Mutating a helical minibinder against ribosomal protein uS11

The target was bacterial small ribosomal subunit protein uS11: MAKRNVATKKKVVKKNIARGVVYISATFNNTNITITDEMGNVICWSTAGGLGFKGSKKSTPYAAQQAVESALSKAKEHGVKEVGIKVQGSGSGRETAIKSVGATEGVKVLWIKDITPLSHNGCRPPKRRRV

The starting binder was an 81-residue miniprotein: PGEIIEAIEALIEEFLELEEIGGEEAFRRQERLLDRMEALIDQIDEGSEDYKEYKEALGEAFARYMAAEMRAYEELEEHHH

The target site included strand residues such as Tyr23, Asn32, Thr34, Trp45 and Gln88, neighboring loops and helices, and a lysine-rich N-terminal segment. All structures and outcomes here were computed, with no binding measurements behind them. Each design was compared with the working design, the best obtained up to that point.

The first design combined Ala63Trp and Glu74Trp in binder helix 3, and predicted affinity for the target went down. Both mutations introduced large aromatic rings, but neither this design nor the start could be placed reliably on the target, so no contact explained the decline.

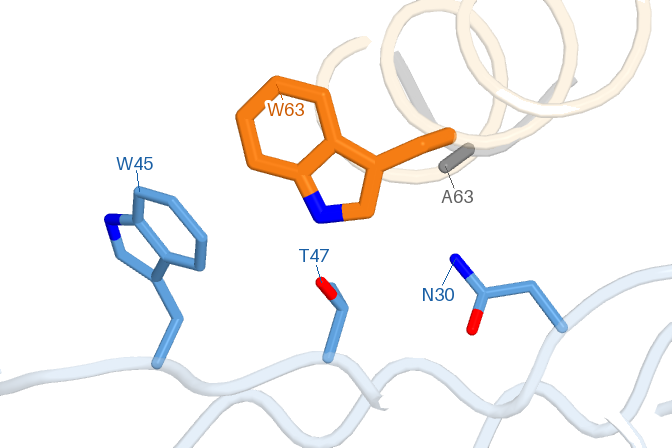
Ala63Trp near target Asn30, Trp45 and Thr47, with the old binder laid onto the new pose, the old side chain gray, the new one orange and target residues blue. Here and below, any dashes link polar atoms that lie close in one sampled model; only those that persist from model to model count as bonds in the text.

The variant with Glu46Asn in a loop and Glu60Val in helix 3 looked like a worse binder than the working design in the prediction. It removed two negative charges, but its position on the target remained uncertain, as did the cause of the result.

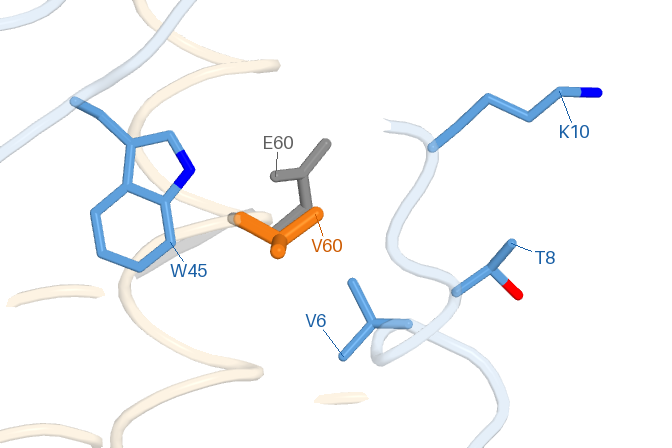
Glu60Val with target Val6, Thr8, Lys10 and Trp45.

Under Phe62Met, in helix 3, the interface was expected to become neither stronger nor weaker. Exchanging a rigid ring for a flexible nonpolar chain still gave no dependable binding geometry, and the start remained the working design.

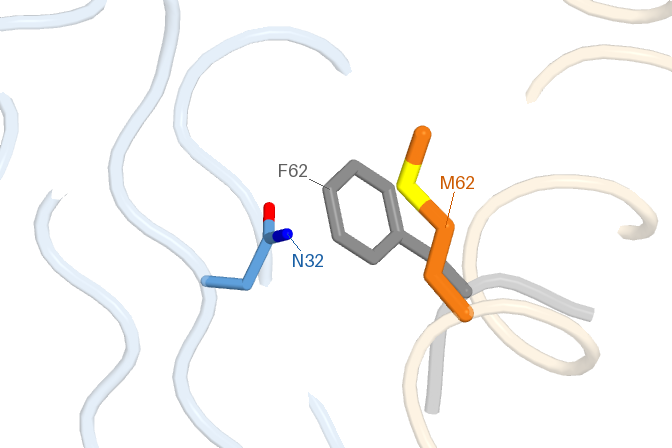
Phe62Met with target Asn32.

Under Met66Thr, also in helix 3, predicted affinity went up. The binder now took a defined position, with Thr66 hydrogen-bonded to target Asn32. A short side chain bearing a hydroxyl plausibly suited this polar patch of strand better than a long, nonpolar methionine. The mutation was carried forward.

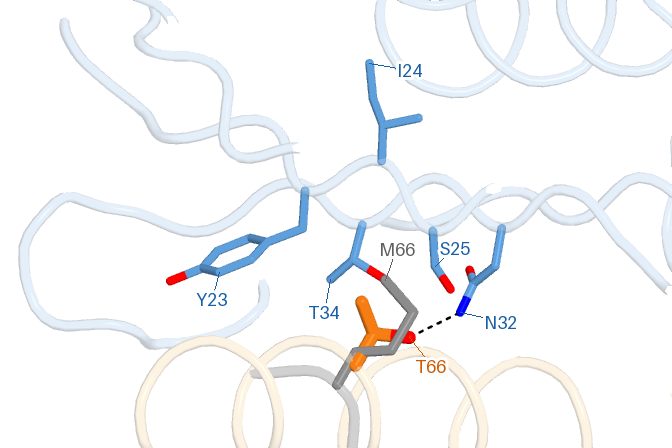
Met66Thr with target Tyr23, Ser25, Asn32 and Thr34.

The Met70Ile variant was modelled as a worse binder than the working design. From helix 3, Met70 had lain against target Tyr23, Ser25, Lys86, Gln88 and Ile115, whereas isoleucine reached only Tyr23 and Ile115. The binder shifted, separating its Ala67 from target Tyr23, its Glu69 from target Gln88 and its Glu74 from target Lys113. Both side chains are hydrophobic, so methionine's length and flexibility probably made the difference.

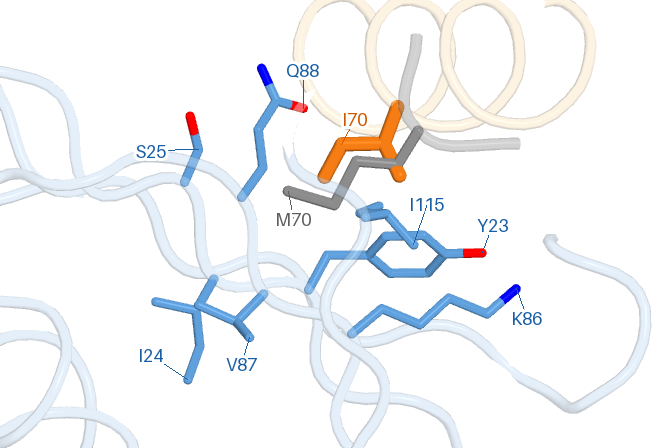
Met70Ile with target Tyr23, Ser25, Lys86, Gln88 and Ile115.

Under Glu38Asp in helix 2 and Arg64Gln in helix 3, the computed interface became weaker. Asp38 preserved the salt bridge to target Lys58, but Gln64 only grazed target Val42, where arginine had hydrogen-bonded to the backbone of target Val6. The binder moved, gaining contacts with target Gly49, Lys54 and Lys58 while its Ala67 left target Tyr23. The lost backbone bond was a plausible cause, although neither mutation was tested alone.

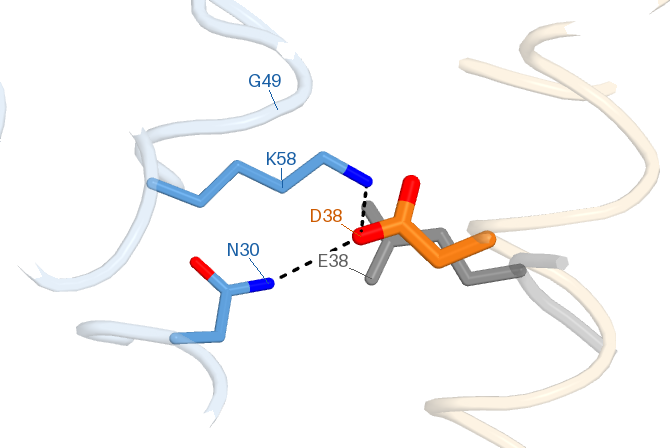
Glu38Asp with target Asn30, Gly49 and Lys58.

Under Arg71Lys, in helix 3, predicted affinity fell. Arginine had rested against target Tyr23, while lysine found no lasting partner, and a new contact between binder Leu16 and target Asn5 did not compensate. Because the charge was conserved, the result pointed to shape: arginine's flat guanidinium group offers an aromatic ring more surface than lysine's amine does.

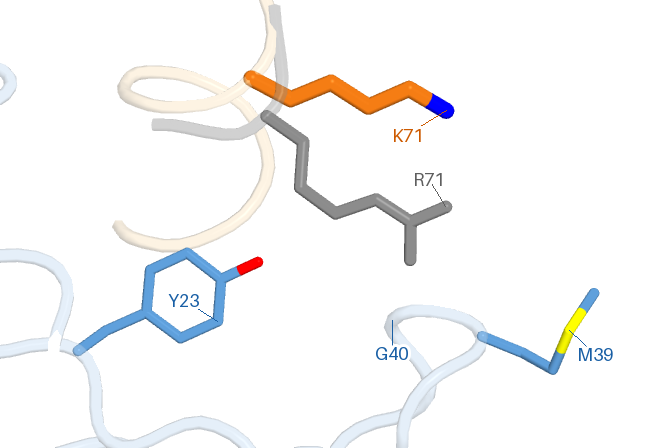
Arg71Lys with target Tyr23, Met39 and Gly40.

The Leu16Asn variant looked, in the model, like neither a better nor a worse binder than the working design. This helix 1 position lost its contact with target Val6, and the binder shifted. That nonpolar contact apparently contributed little at this stage, but with nothing gained, leucine stayed.

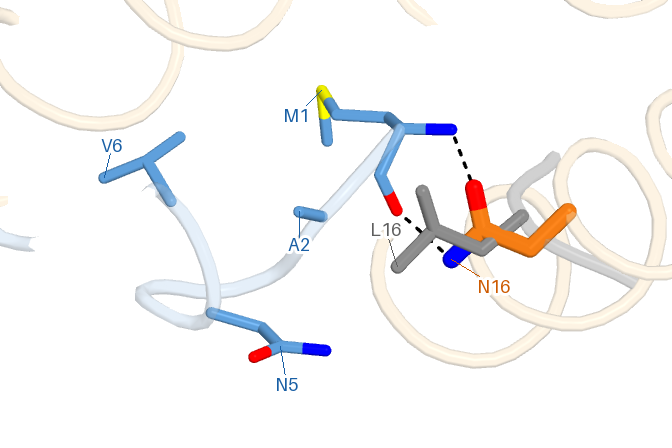
Leu16Asn with target Met1, Ala2, Asn5 and Val6.

Under Ala67Val, in helix 3, the interface was predicted to become much stronger. Alanine had touched only target Tyr23, whereas valine also reached target Thr34 and Thr36. Its two additional methyl groups probably filled spare room over the strands, where threonine side chains offer nonpolar surface as well as hydroxyls. Val67 joined Thr66 in the working design.

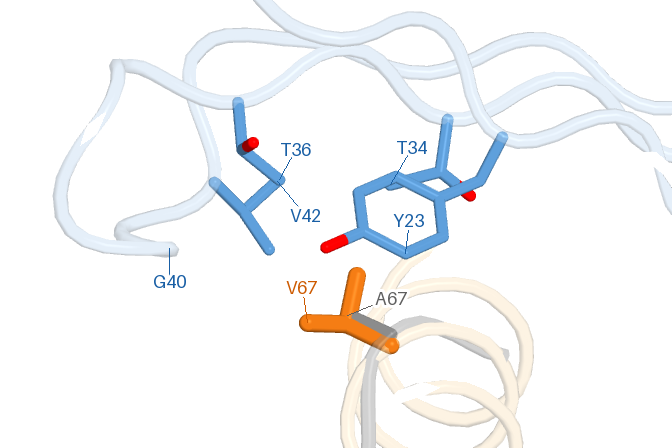
Ala67Val with target Tyr23, Thr34 and Thr36.

With Glu60Tyr and Ala61Leu together in helix 3, computed affinity rose. Glu60 had merely brushed target Trp45, but tyrosine lay against target Thr8, Lys9, Lys10, Val42 and Trp45. Leu61 also met target Thr8, where alanine had lacked a stable partner. As the binder resettled, its Leu16 touched target Ala7, its Arg64 bonded to that residue's backbone, and its Met70 exchanged target Ser25 for Val87. The larger side chains seemed to engage the target's N-terminal segment, though their separate contributions were unresolved. Both were carried forward.

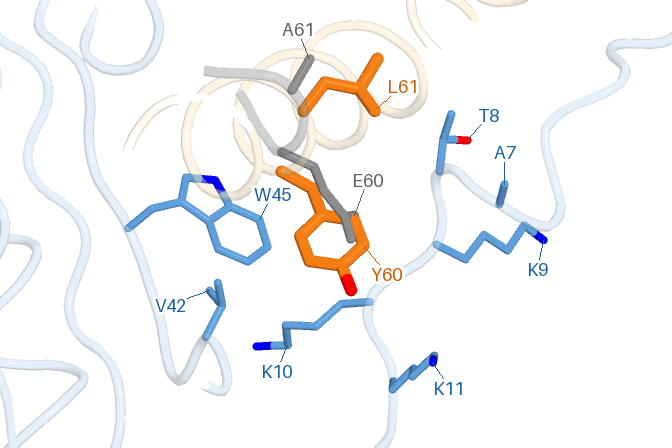
Glu60Tyr and Ala61Leu with target Thr8, Lys9, Lys10, Val42 and Trp45.

The variant carrying Glu74Trp as its only new mutation was predicted to bind less well than the working design. Glu74 had formed salt bridges with target Lys86 and Lys113 and touched target Ile115. Tryptophan still contacted Lys113 and Ile115, but the neutral ring apparently could not make up for the lost charge pairing.

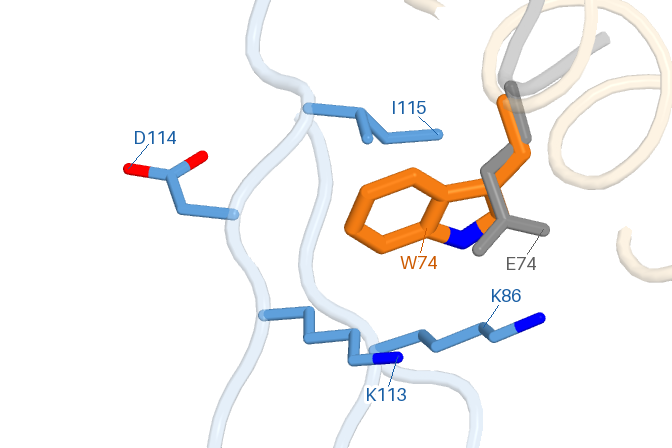
Glu74Trp with target Lys86, Lys113 and Ile115.

Under Tyr54Glu and Tyr60Met, both in helix 3, the modelled interface became much weaker. Position 54 lost a glancing contact with target Lys3, and Met60 kept only target Trp45 among the tyrosine's partners. Binder Leu61 also left target Thr8, and binder Ala63 left target Val42. Removing the broad ring at 60 offered a likely explanation, but Tyr54Glu could have shared the responsibility.

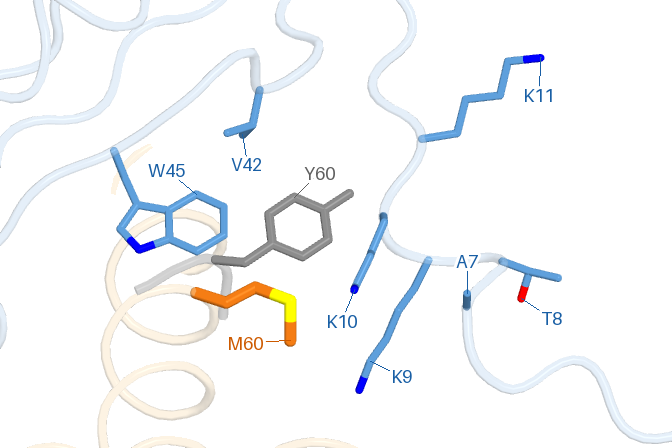
Tyr60Met with target Thr8, Lys9, Lys10, Val42 and Trp45.

Under Glu38His in helix 2 and Glu53Gln in helix 3, predicted affinity dropped sharply. Histidine, mostly uncharged at neutral pH, replaced the salt bridge to target Lys58 with faint contacts to that residue and target Gly49. Binder Glu9 also lost target Lys3. Position 53 had no persistent target contact before or after, which suggested, without proving, that the broken salt bridge mattered more.

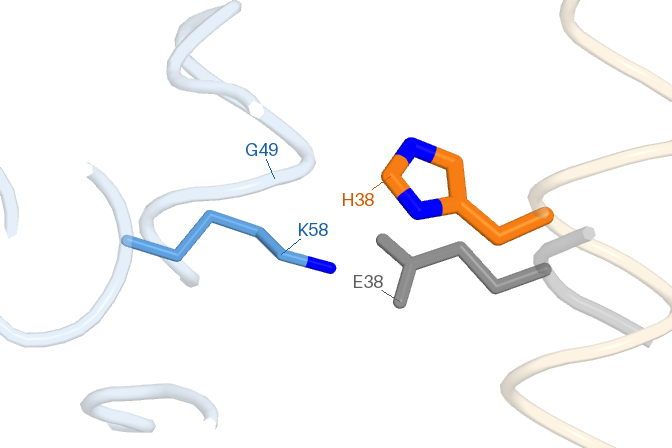
Glu38His with target Gly49 and Lys58.

The variant combining Tyr54Gln and Glu69Gln in helix 3 looked like a far worse binder than the working design in the prediction. Position 54 lost its light touch on target Lys3, and position 69 its hydrogen bond to target Gln88, perhaps because an amide is a weaker acceptor than a carboxylate. The binder shifted, gaining contacts with target Thr27, Asn29 and Pro117, while its Glu9, Leu16 and Tyr60 lost target Lys3, Ala7 and Thr8, respectively. The cost could not be assigned to either mutation alone.

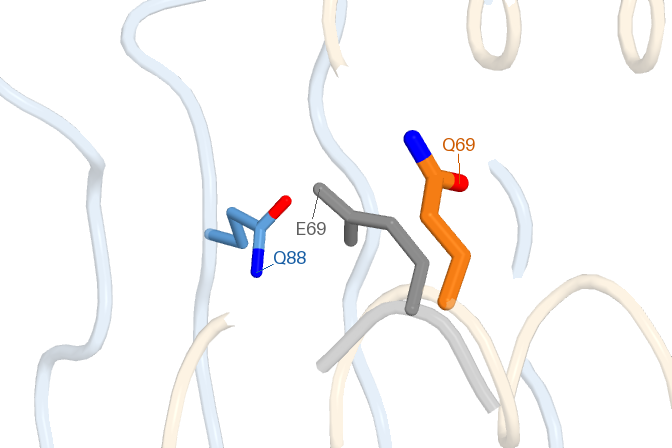
Glu69Gln with target Gln88.

Under Tyr73Ser, in helix 3, the computed interface became neither stronger nor weaker. The ring had rested on target Pro117, whereas serine hydrogen-bonded to the backbone of target Leu118. One interaction may have offset the other, and the working design kept tyrosine.

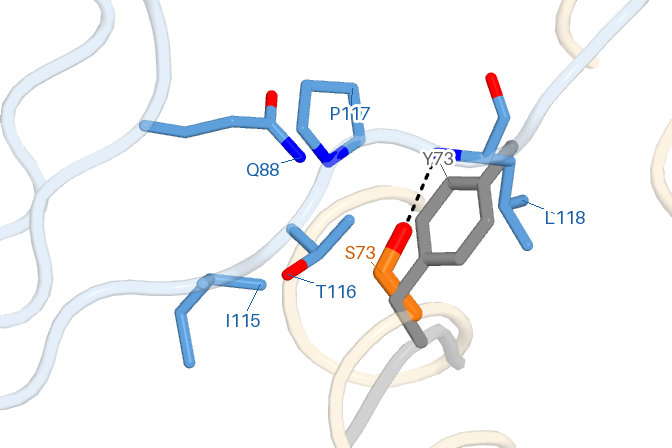
Tyr73Ser with target Pro117 and Leu118.

Under Asp35Thr, in helix 2, predicted affinity held steady. Neither side chain engaged the target consistently, and the accompanying loss of contact between binder Glu9 and target Lys3 seemed to cost little. The mutation was not retained.

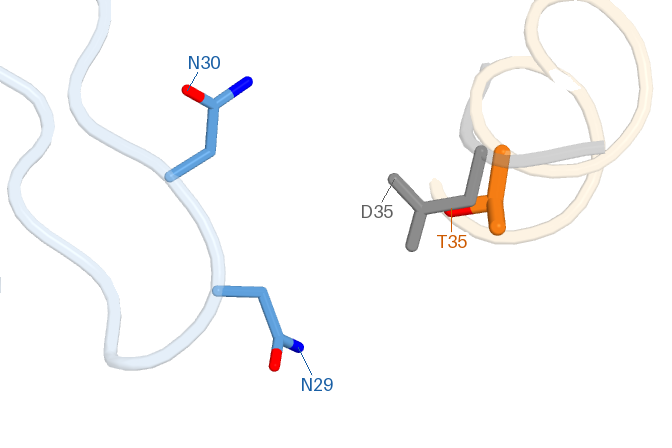
Asp35Thr with target Asn29 and Asn30.

The variant with Gly59Tyr and Tyr60Met in helix 3 was modelled as a much worse binder than the working design. Glycine had only skimmed target Trp45, while Tyr59 reached target Thr47, Gly49 and Gly50. Met60 kept target Trp45 but exchanged its other partners for target Val6 and Ala7. The binder moved, and its Leu16, Glu56 and Leu61 lost target Ala7, Trp45 and Thr8, respectively. A ring at 59 apparently could not replace one at 60, and its bulk may itself have displaced the helix.

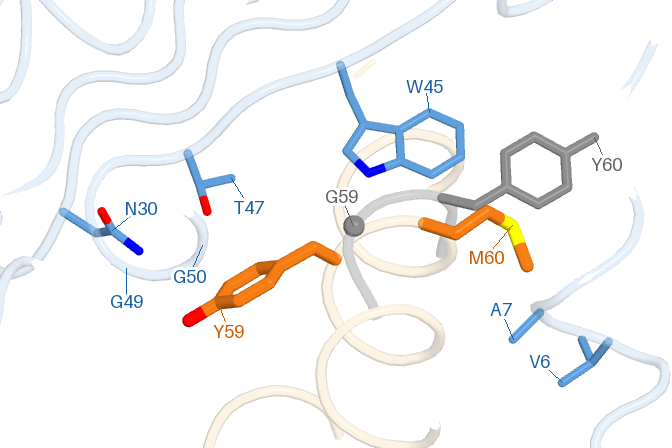
Gly59Tyr and Tyr60Met with target Val6, Ala7, Trp45, Thr47, Gly49 and Gly50.

Under Thr66Asn and Glu74Lys, the interface was expected to become weaker. Asn66 gave up the hydrogen bond to target Asn32, making only marginal contact with it and with target Ser25 and Thr34. Lys74 lost the salt bridges to target Lys86 and Lys113 and scarcely reached target Ile115. The missing bonds and repulsion among the lysines could each have contributed.

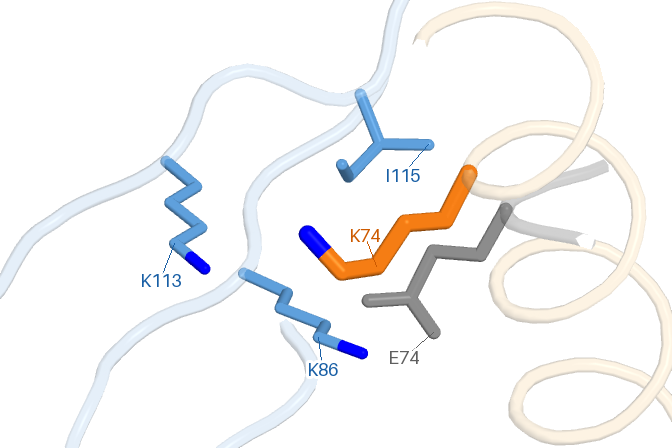
Glu74Lys with target Lys86, Lys113 and Ile115.

The best design overall carried Glu60Tyr, Ala61Leu, Met66Thr and Ala67Val. It had a confidently modelled interface and was predicted to bind far better than the start.

Its sequence was: PGEIIEAIEALIEEFLELEEIGGEEAFRRQERLLDRMEALIDQIDEGSEDYKEYKEALGYLFARYTVAEMRAYEELEEHHH

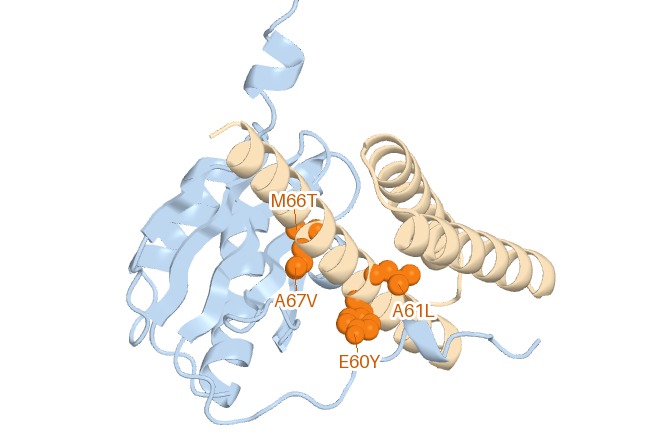
The whole final complex, with the target pale blue, the binder pale orange and the side chains that differ from the start as orange spheres.

The predictions favored a binder that laid helix 3 across the target's strands. At its center, this meant a small hydrogen-bonding threonine at 66 for target Asn32, a compact valine at 67 for target Tyr23 and Thr34, and a long, flexible methionine at 70 reaching from target Tyr23 to Ile115. Tyrosine at 60 and leucine at 61 were favored as a pair, covering target Trp45 and the N-terminal segment around Thr8.

Around this core, the preferred design kept arginines at 64 and 71 for the target's backbone and Tyr23, glutamate at 69 for target Gln88, and acidic side chains at 38 and 74 for target Lys58, Lys86 and Lys113. Binder positions 16, 35 and 73 tolerated the polar replacements tried. The predictions disfavored isoleucine at 70, lysine at 71 and tryptophan at 74. On the less direct evidence of paired mutations, they also argued against removing the charge at 38, 64 or 69, reversing it at 74, adding bulk at 59, or replacing Tyr54, Tyr60 or Thr66.